# Tuning a minibinder against the enamine deaminase RidA

Our target was the enamine deaminase RidA from Alcaligenaceae: MPTPQRYAASGSASAISRAVAVPPGLTHYQLSAQYPAVIDANAPPDSMAALGDTAAQTSTTLARLEGVLKEMGLGLEHLTHVRVYLVADPATGAMDFDGFNAAYNAYLRERIREFPARTVLQVAGLVRPNWLIEIEACAAA

Our starting point was a minibinder of 69 residues: GIDVDDLSDEELEYLASDLLYRKNKRRAEKNGEKINAYANDPDAIAVAKAVADGDYDALIRIIRRLMEQ

The predicted pose of the binder on its target:
């Protein structure tokens, strides 16, 4: 029963692999991007308060990704690659990579021991004006 | 009108959020209260649970009930 081989990033505390090699015979999954969930139903739905800051949105987006994987009979340990799209925080005008990265590491390191490869980039905007993150993911099992 | 059966998961979630906000803002204005007086609204709890469970059939049922108010 072959499983993907994961190449750890040297000296990194981040929950990422330098590479993930997928052996023949596994099913490849390409998932639609996941997006943040509402944390305050009494905030206007297009407001930052409805979804929270980059860190809060990272946590709810990862929880949604985990839920989608579970419906497919998978878990976060099956992720091979994640592509993270970040939008600048409107309060500062800058991408909050540190907030994203802290939430990402806390979520994954608490739940799994082998990590996906990762790409992170800034984009001008996403589907809703208060979305600061989307996560596009691939998995194999 | 809107046919909720044609909406994507994200569009359903946005619609539910909008309906909840408008309902509780209206209640707060009518009663001279701040909207946080409605922080424990059972409809908001039900929406959050449906979203967390990925239960969009339940979410559609809640939306239809909210639209009737």
């Amino acid at each position: 029963m072959p499983t993907p081989q994961r190449y750890a990033a040297s000296g990194s505390a981040s929950a990422i692999s330098r590479a993930v090699a997928v052996p023949p015979g596994l099913t490849h999954y390409q998932l639609s991007a996941q997006y943040p969930a509402v944390i305050d139903a009494n905030a206007p739905p297009d407001s930052m308060a409805a979804l929270g800051d980059t860190a809060a949105q990272t946590s709810t987006t990862l929880a949604r990704l985990e839920g989608v994987l579970k419906e497919m009979g998978l878990g976060l340990e099956h992720l091979t690659h994640v592509r993270v799209y970040l939008v600048a925080d409107p309060a500062t005008g800058a991408m909050d990579f540190d907030g994203f990265n802290a939430a990402y590491n806390a979520y994954l390191r608490e739940r799994i021991r082998e990590f996906p490869a990762r790409t992170v980039l800034q984009v001008a905007g996403l589907v809703r004006p208060n979305w600061l993150i989307e996560i596009e993911a691939c998995a194999a099992a | 009108g809107i046919d909720v059966d044609d909406l994507s998961d994200e569009e359903l979630e946005y619609l539910a959020s909008d309906l909840l906000y408008r309902k509780n803002k209206r209640r707060a204005e009518k009663n001279g209260e701040k909207i946080n007086a409605y922080a424990n609204d059972p409809d908001a709890i039900a929406v959050a649970k449906a979203v967390a469970d990925g239960d969009y059939d339940a979410l559609i049922r809640i939306i239809r009930r909210l639209m009737e108010q």

The site consisted mostly of loops: the target's stretch from Tyr35 to Asp46, together with Arg128 and Trp131, plus Arg64 on a helix. All the structures and binding effects here were model predictions, and experiments might show otherwise.

The binder's first helix supplied most of the starting contacts. Its Glu10 and Glu13 formed salt bridges with the target's Arg128 and Arg64, respectively, while its Tyr14, Asp18 and Tyr21 gathered around the target's Pro45. Further along, the binder's Asn24 and its loop residues Ile35 and Tyr38 met the target's Asn42. Each mutant was made from, and compared with, the best design up to that point, the working design.

## 1. A39Y and V51Y

We began with A39Y and V51Y; relative to the starting design, predicted binding deteriorated sharply. Ala39, in the binder's loop, had only grazed the target's Asn42, and Val51, on the second helix, had only grazed the target's Arg64. With two tyrosines there, the binder could not be placed reliably. The rings may have been too bulky, though neither was tested alone.

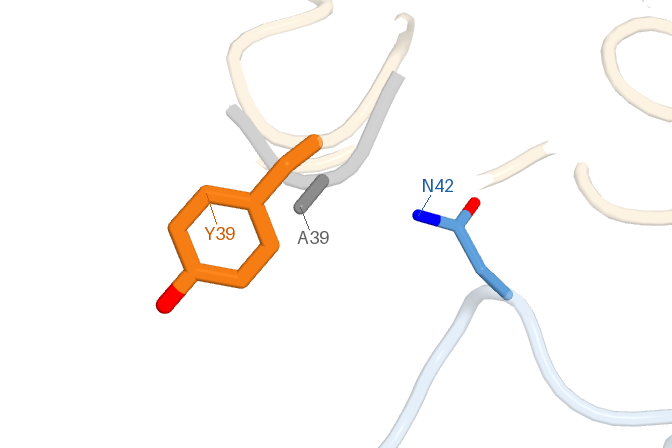
The A39Y substitution beside the target's Asn42, with the old side chain in gray, the new one in orange and the target in blue. Only one of the repeated predictions is pictured each time, with dashes for its possible hydrogen bonds; the text follows the consensus of the predictions, so the two can differ.

## 2. D18N and Y21R

D18N with Y21R was predicted to be strongly unfavorable for binding. On the binder's first helix, Asp18 had rested against the target's Pro45, and Tyr21 had lain along the target's Asn42, Ala43, Pro44 and Pro45. No dependable bound arrangement emerged afterward. Aromatic rings pack well against prolines, so losing the tyrosine was a plausible cause, although the pair also made the helix more positive.

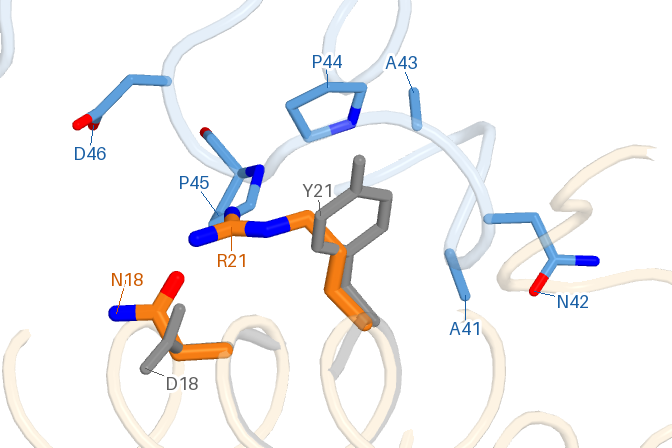
Y21R and D18N, laid onto the earlier pose, with the target's loop from Ala41 to Asp46.

## 3. Y14D

In the Y14D mutant, the modelled interaction with the target was greatly weakened. The binder's Tyr14 had packed against the target's Pro45, Asp46 and Arg128, with a hydrogen bond to Asp46, whereas the mutant had no well-defined position. Aspartate probably cost the helix a broad packing surface while bringing a negative charge close to that same target aspartate.

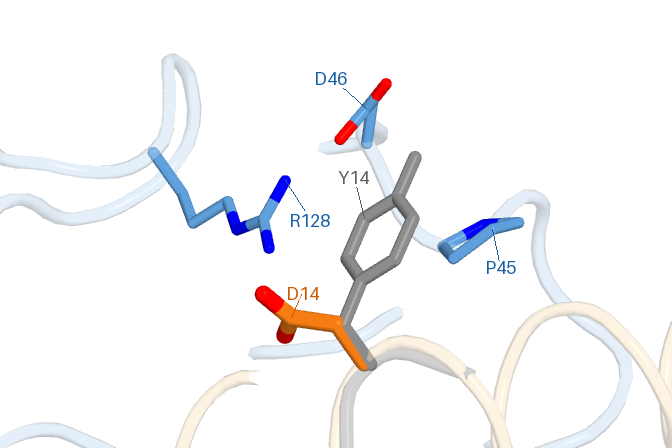
Y14D, overlaid on the earlier pose, with the target's Pro45, Asp46 and Arg128.

## 4. A48V

Next came A48V; relative to the working design, predicted binding improved. Ala48, on the binder's second helix, had made no lasting contact, while valine lightly touched the target's Val38, Ile39 and Ala41. Other binder residues gained packing too: Leu20 and Val47 against the target's Ala41, and Val51 against its Ala37. A little extra hydrophobic bulk seemed to seat this face more snugly on the loop. A48V was carried forward.

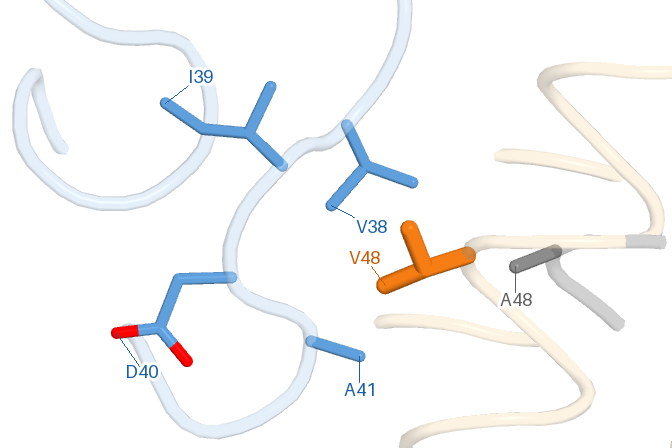
A48V with the target's Val38, Ile39, Asp40 and Ala41.

## 5. D18E and A44L

The combination of D18E and A44L was computed to be highly unfavorable for binding. The binder's Asp18 had leaned on the target's Pro45, and Ala44, on its second helix, had just brushed the target's Ala41 and Asn42. With both side chains lengthened, no convincing complex formed. Crowding was possible at either position, and this mutant could not separate them.

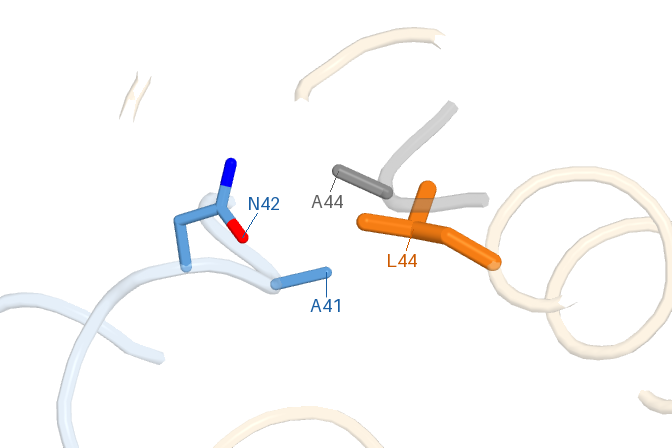
A44L with the target's Ala41 and Asn42.

## 6. N31E

In the N31E mutant, the predicted interaction was essentially preserved. Position 31, on the binder's first helix, made no persistent contact with the target as either asparagine or glutamate, so the new charge presumably had little to act on. The substitution was not kept.

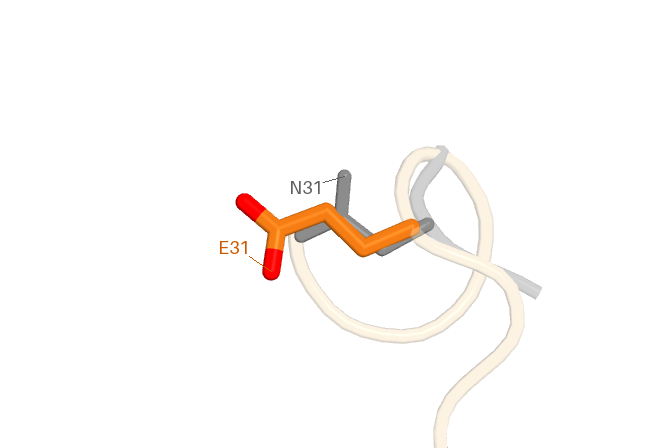
N31E, with no target residue near enough to be drawn.

## 7. E10W and A39T

With E10W and A39T, modelled binding deteriorated relative to the working design. The binder's Glu10 had packed against the target's Tyr35, Arg128 and Trp131, making a backbone hydrogen bond with Tyr35 and a salt bridge with Arg128. Tryptophan kept that packing and reached the target's Val127, but lost both polar links. The binder's Thr39, like the alanine before it, only skimmed the target's Asn42. The contacts therefore pointed toward position 10, without isolating it.

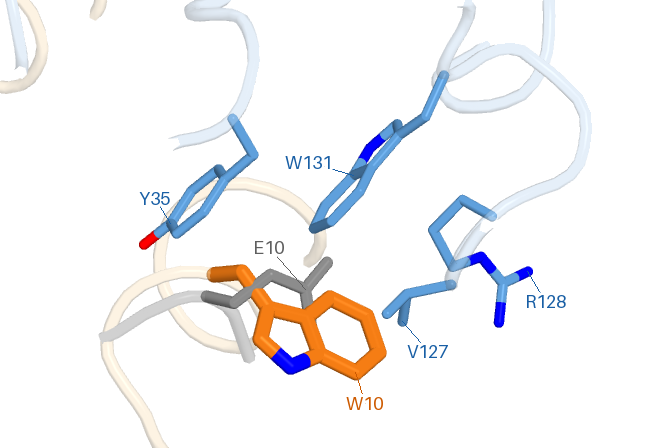
E10W with the target's Tyr35, Val127, Arg128 and Trp131.

## 8. E10D

E10D was predicted to be unfavorable for binding. Aspartate retained the salt bridge to the target's Arg128, the backbone hydrogen bond with its Tyr35, and the packing against Tyr35 and Trp131. What disappeared was the packing against Arg128. Charge alone was apparently not enough: glutamate's extra methylene may have let it lie along the arginine as well as pair with it.

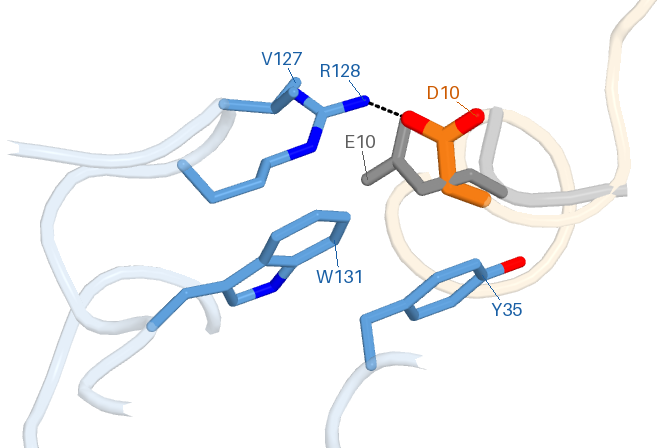
E10D among the target's Tyr35, Val127, Arg128 and Trp131.

## 9. A44F

In the A44F mutant, the computed interaction was severely weakened. The binder's Ala44 had been in glancing contact with the target's Ala41 and Asn42, and phenylalanine left the binder without a trustworthy placement. A light contact need not mean spare room, and the ring probably could not fit between helix and loop.

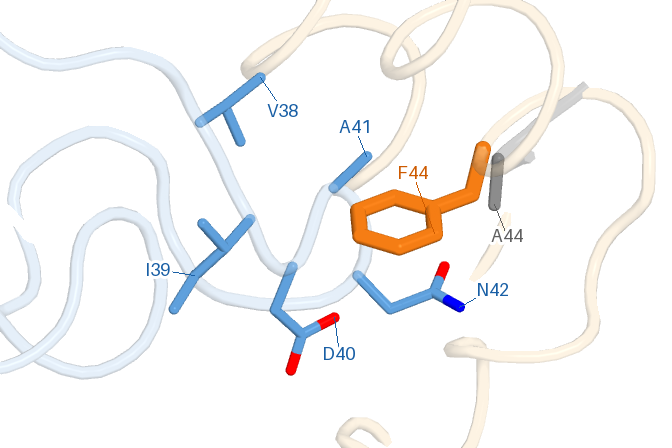
A44F, superimposed on the earlier pose, with the target's Val38 through Asn42.

## 10. Y14R and Y38Q

For Y14R with Y38Q, predicted binding fell far below that of the working design. The binder's Tyr14 had covered the target's Pro45, Asp46 and Arg128, while Tyr38 in the binder's loop had made a backbone hydrogen bond with the target's Asn42. The mutant found no clear way to sit. Arginine might have paired with the target's Asp46, but it lacked the aromatic ring and risked repulsion from Arg128. The glutamine's share remained unknown.

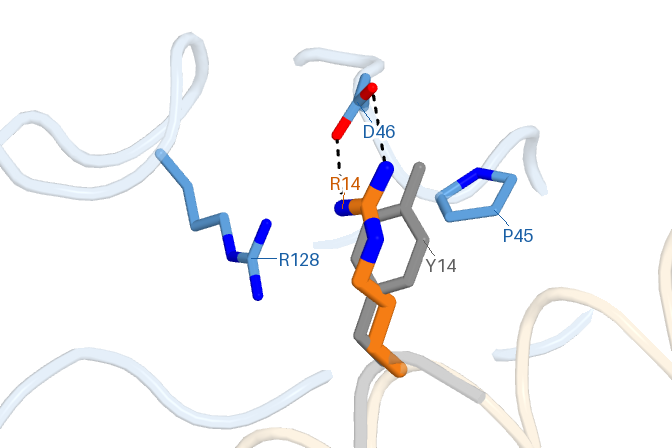
Y14R with the target's Pro45, Asp46 and Arg128.

## 11. L20A and N36S

L20A with N36S was predicted to be strongly favorable for binding. Leu20, on the binder's first helix, had packed against the target's Ala41, which alanine now scarcely reached. The binder's loop position 36 had no stable contact before or after.

The telling changes lay nearby. The binder's Tyr21 gave up packing against the target's Pro45 and gained a backbone-to-backbone hydrogen bond with the target's Ala41, against which the binder's Ala44 now packed too. Trimming the leucine may have let the main chains approach each other, although an effect of the serine could not be excluded. Both substitutions joined A48V in the working design.

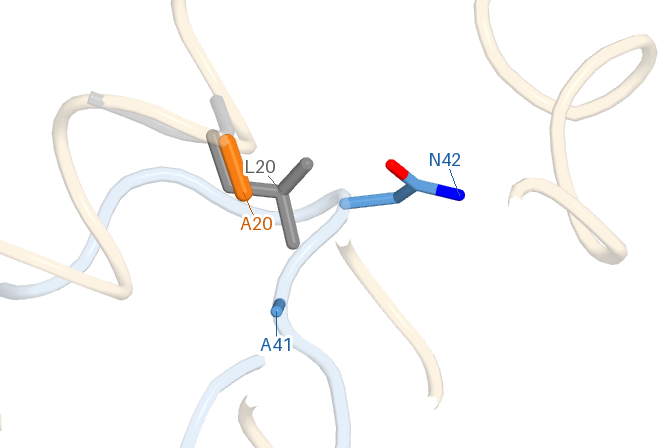
L20A with the target's Ala41 and Asn42.

## 12. A44L and I45E

In the mutant carrying A44L and I45E, the modelled interaction was weakened. The binder's Leu44 packed against the target's Asn42 as well as Ala41, while its neighbor at position 45 made no sustained contact in either form. The binder's Tyr21 returned to the target's Pro45, and the binder's Ile35 gained a backbone hydrogen bond with Asn42. However, the backbone hydrogen bonds from the binder's Tyr21 and Tyr38 to the target's Ala41 and Asn42, respectively, were lost, suggesting that the binder had been nudged out of its close fit.

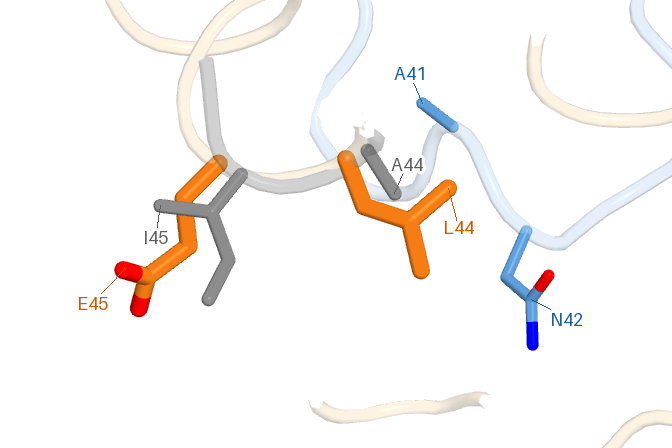
A44L and I45E with the target's Ala41 and Asn42.

## 13. D18E

Then came D18E alone; against the working design, predicted binding deteriorated steeply. The binder's Asp18 had sat against the target's Pro45, and with glutamate no reliable complex was obtained. Since the charge was unchanged, side-chain length was the likely issue, though that contact hardly explained so large an effect.

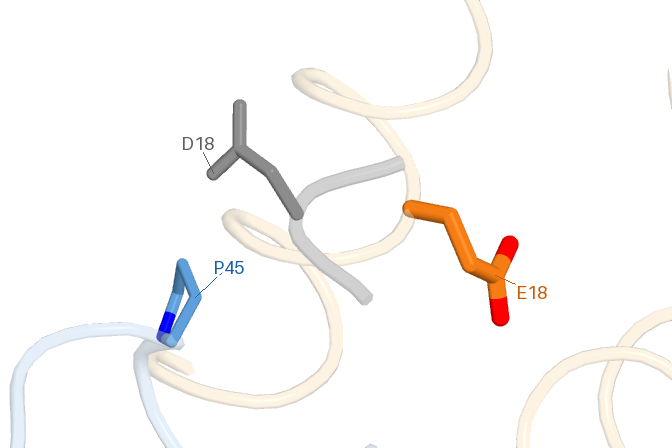
D18E, laid onto the earlier pose, with the target's Pro45.

## 14. E10Y

E10Y was computed to be unfavorable for binding. Tyrosine still packed against the target's Tyr35 and Trp131, but lost both the salt bridge and the packing with its Arg128. Together with the tryptophan and aspartate mutants, this suggested that the binder's position 10 needed negative charge and sufficient reach at once.

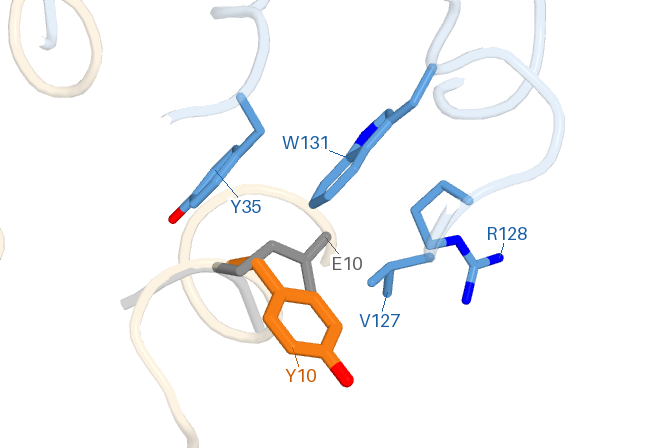
E10Y beside the target's Tyr35, Val127, Arg128 and Trp131.

## 15. A44L

With A44L on its own, the predicted interaction was greatly weakened. Leucine again added packing against the target's Asn42, the binder's Tyr21 regained the target's Pro45, and the binder's Ile35 made its backbone hydrogen bond with Asn42. Again the binder's Tyr21 and Tyr38 lost their backbone hydrogen bonds, and this time its Asn24 also lost the hydrogen bond to Asn42. Bulk here seemed to disrupt the polar network. The loss had been milder alongside I45E, for reasons that no direct contact of that glutamate explained.

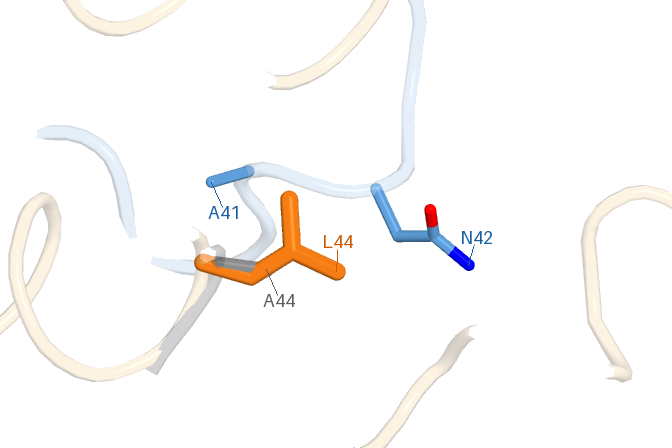
A44L beside the target's Ala41 and Asn42.

## 16. Y21L

With Y21L, computed binding dropped far below that of the working design. The binder's Tyr21 had hydrogen-bonded to the backbone of the target's Ala41 and packed along its Asn42, Ala43 and Pro44. The leucine mutant had no settled placement. Leucine has the same backbone groups, so the tyrosine side chain was probably what held this segment against the loop.

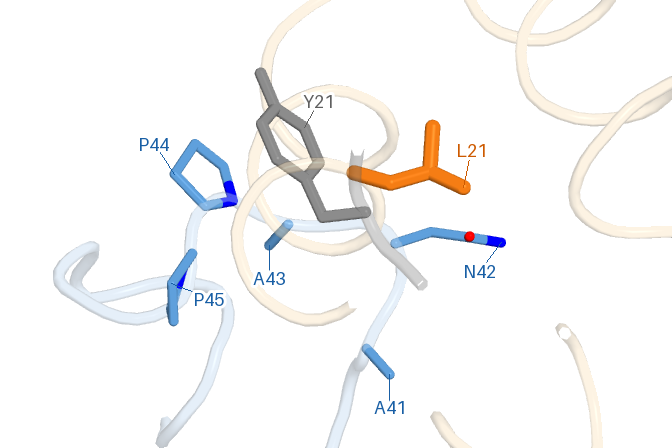
Y21L, overlaid on the earlier pose, with the target's Ala41 through Pro45.

## 17. E13W and V47I

E13W with V47I was predicted to be very unfavorable for binding. The binder's Glu13 had packed against and hydrogen-bonded to the target's Tyr35 while pairing with its Arg64, and the binder's Val47 had rested on the target's Ala41. How the mutant would sit was left uncertain. Loss of the salt bridge, crowding from either larger side chain, or both could have been responsible.

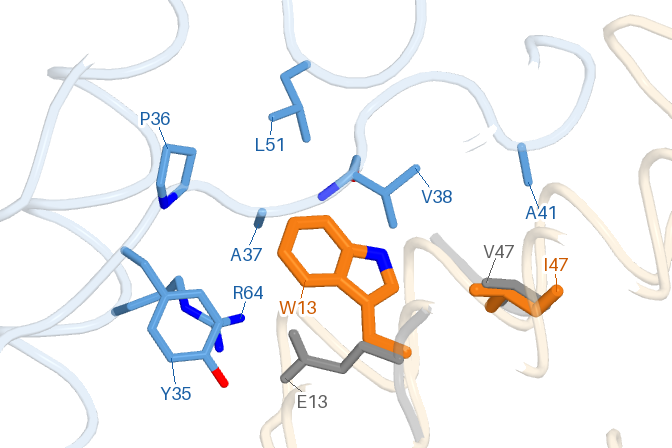
E13W and V47I, superimposed on the earlier pose, with target residues including Tyr35, Ala41 and Arg64.

## What this target wanted from a binder

The best design overall carried L20A, N36S and A48V, and was predicted to bind far better than the start: GIDVDDLSDEELEYLASDLAYRKNKRRAEKNGEKISAYANDPDAIAVVKAVADGDYDALIRIIRRLMEQ

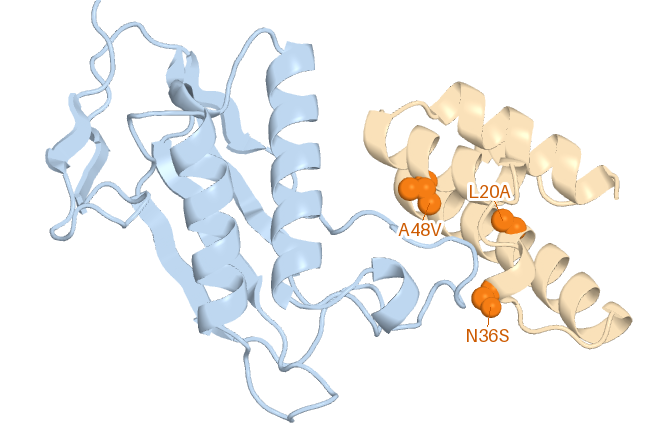
The whole final complex, with the target in pale blue, the binder in pale orange and the side chains that differ from the start as orange spheres.

On the binder's first helix, the predictions favored glutamate at position 10, with the charge and length to engage the target's Arg128. Glu13 made a similar pairing with the target's Arg64, though it was never changed alone. They also favored tyrosines at binder positions 14 and 21, against the proline-bearing loop, with a short aspartate at 18 between them. The binder's Asn24, Ile35 and Tyr38 held the target's Asn42.

Around the target's Ala37 to Ala41, the predictions favored compact hydrophobic side chains: alanine at binder position 44, valine at 48 beside the existing Val47 and Val51, and alanine at 20, tested only together with Ser36. The changes to avoid were adding bulk at binder position 44, lengthening Asp18, shortening or neutralizing Glu10, and giving up the ring of Tyr14 or Tyr21. Extra packing did not pay in these models when it came at the cost of the salt bridge to the target's Arg128 or the hydrogen bonds to its Ala41 and Asn42.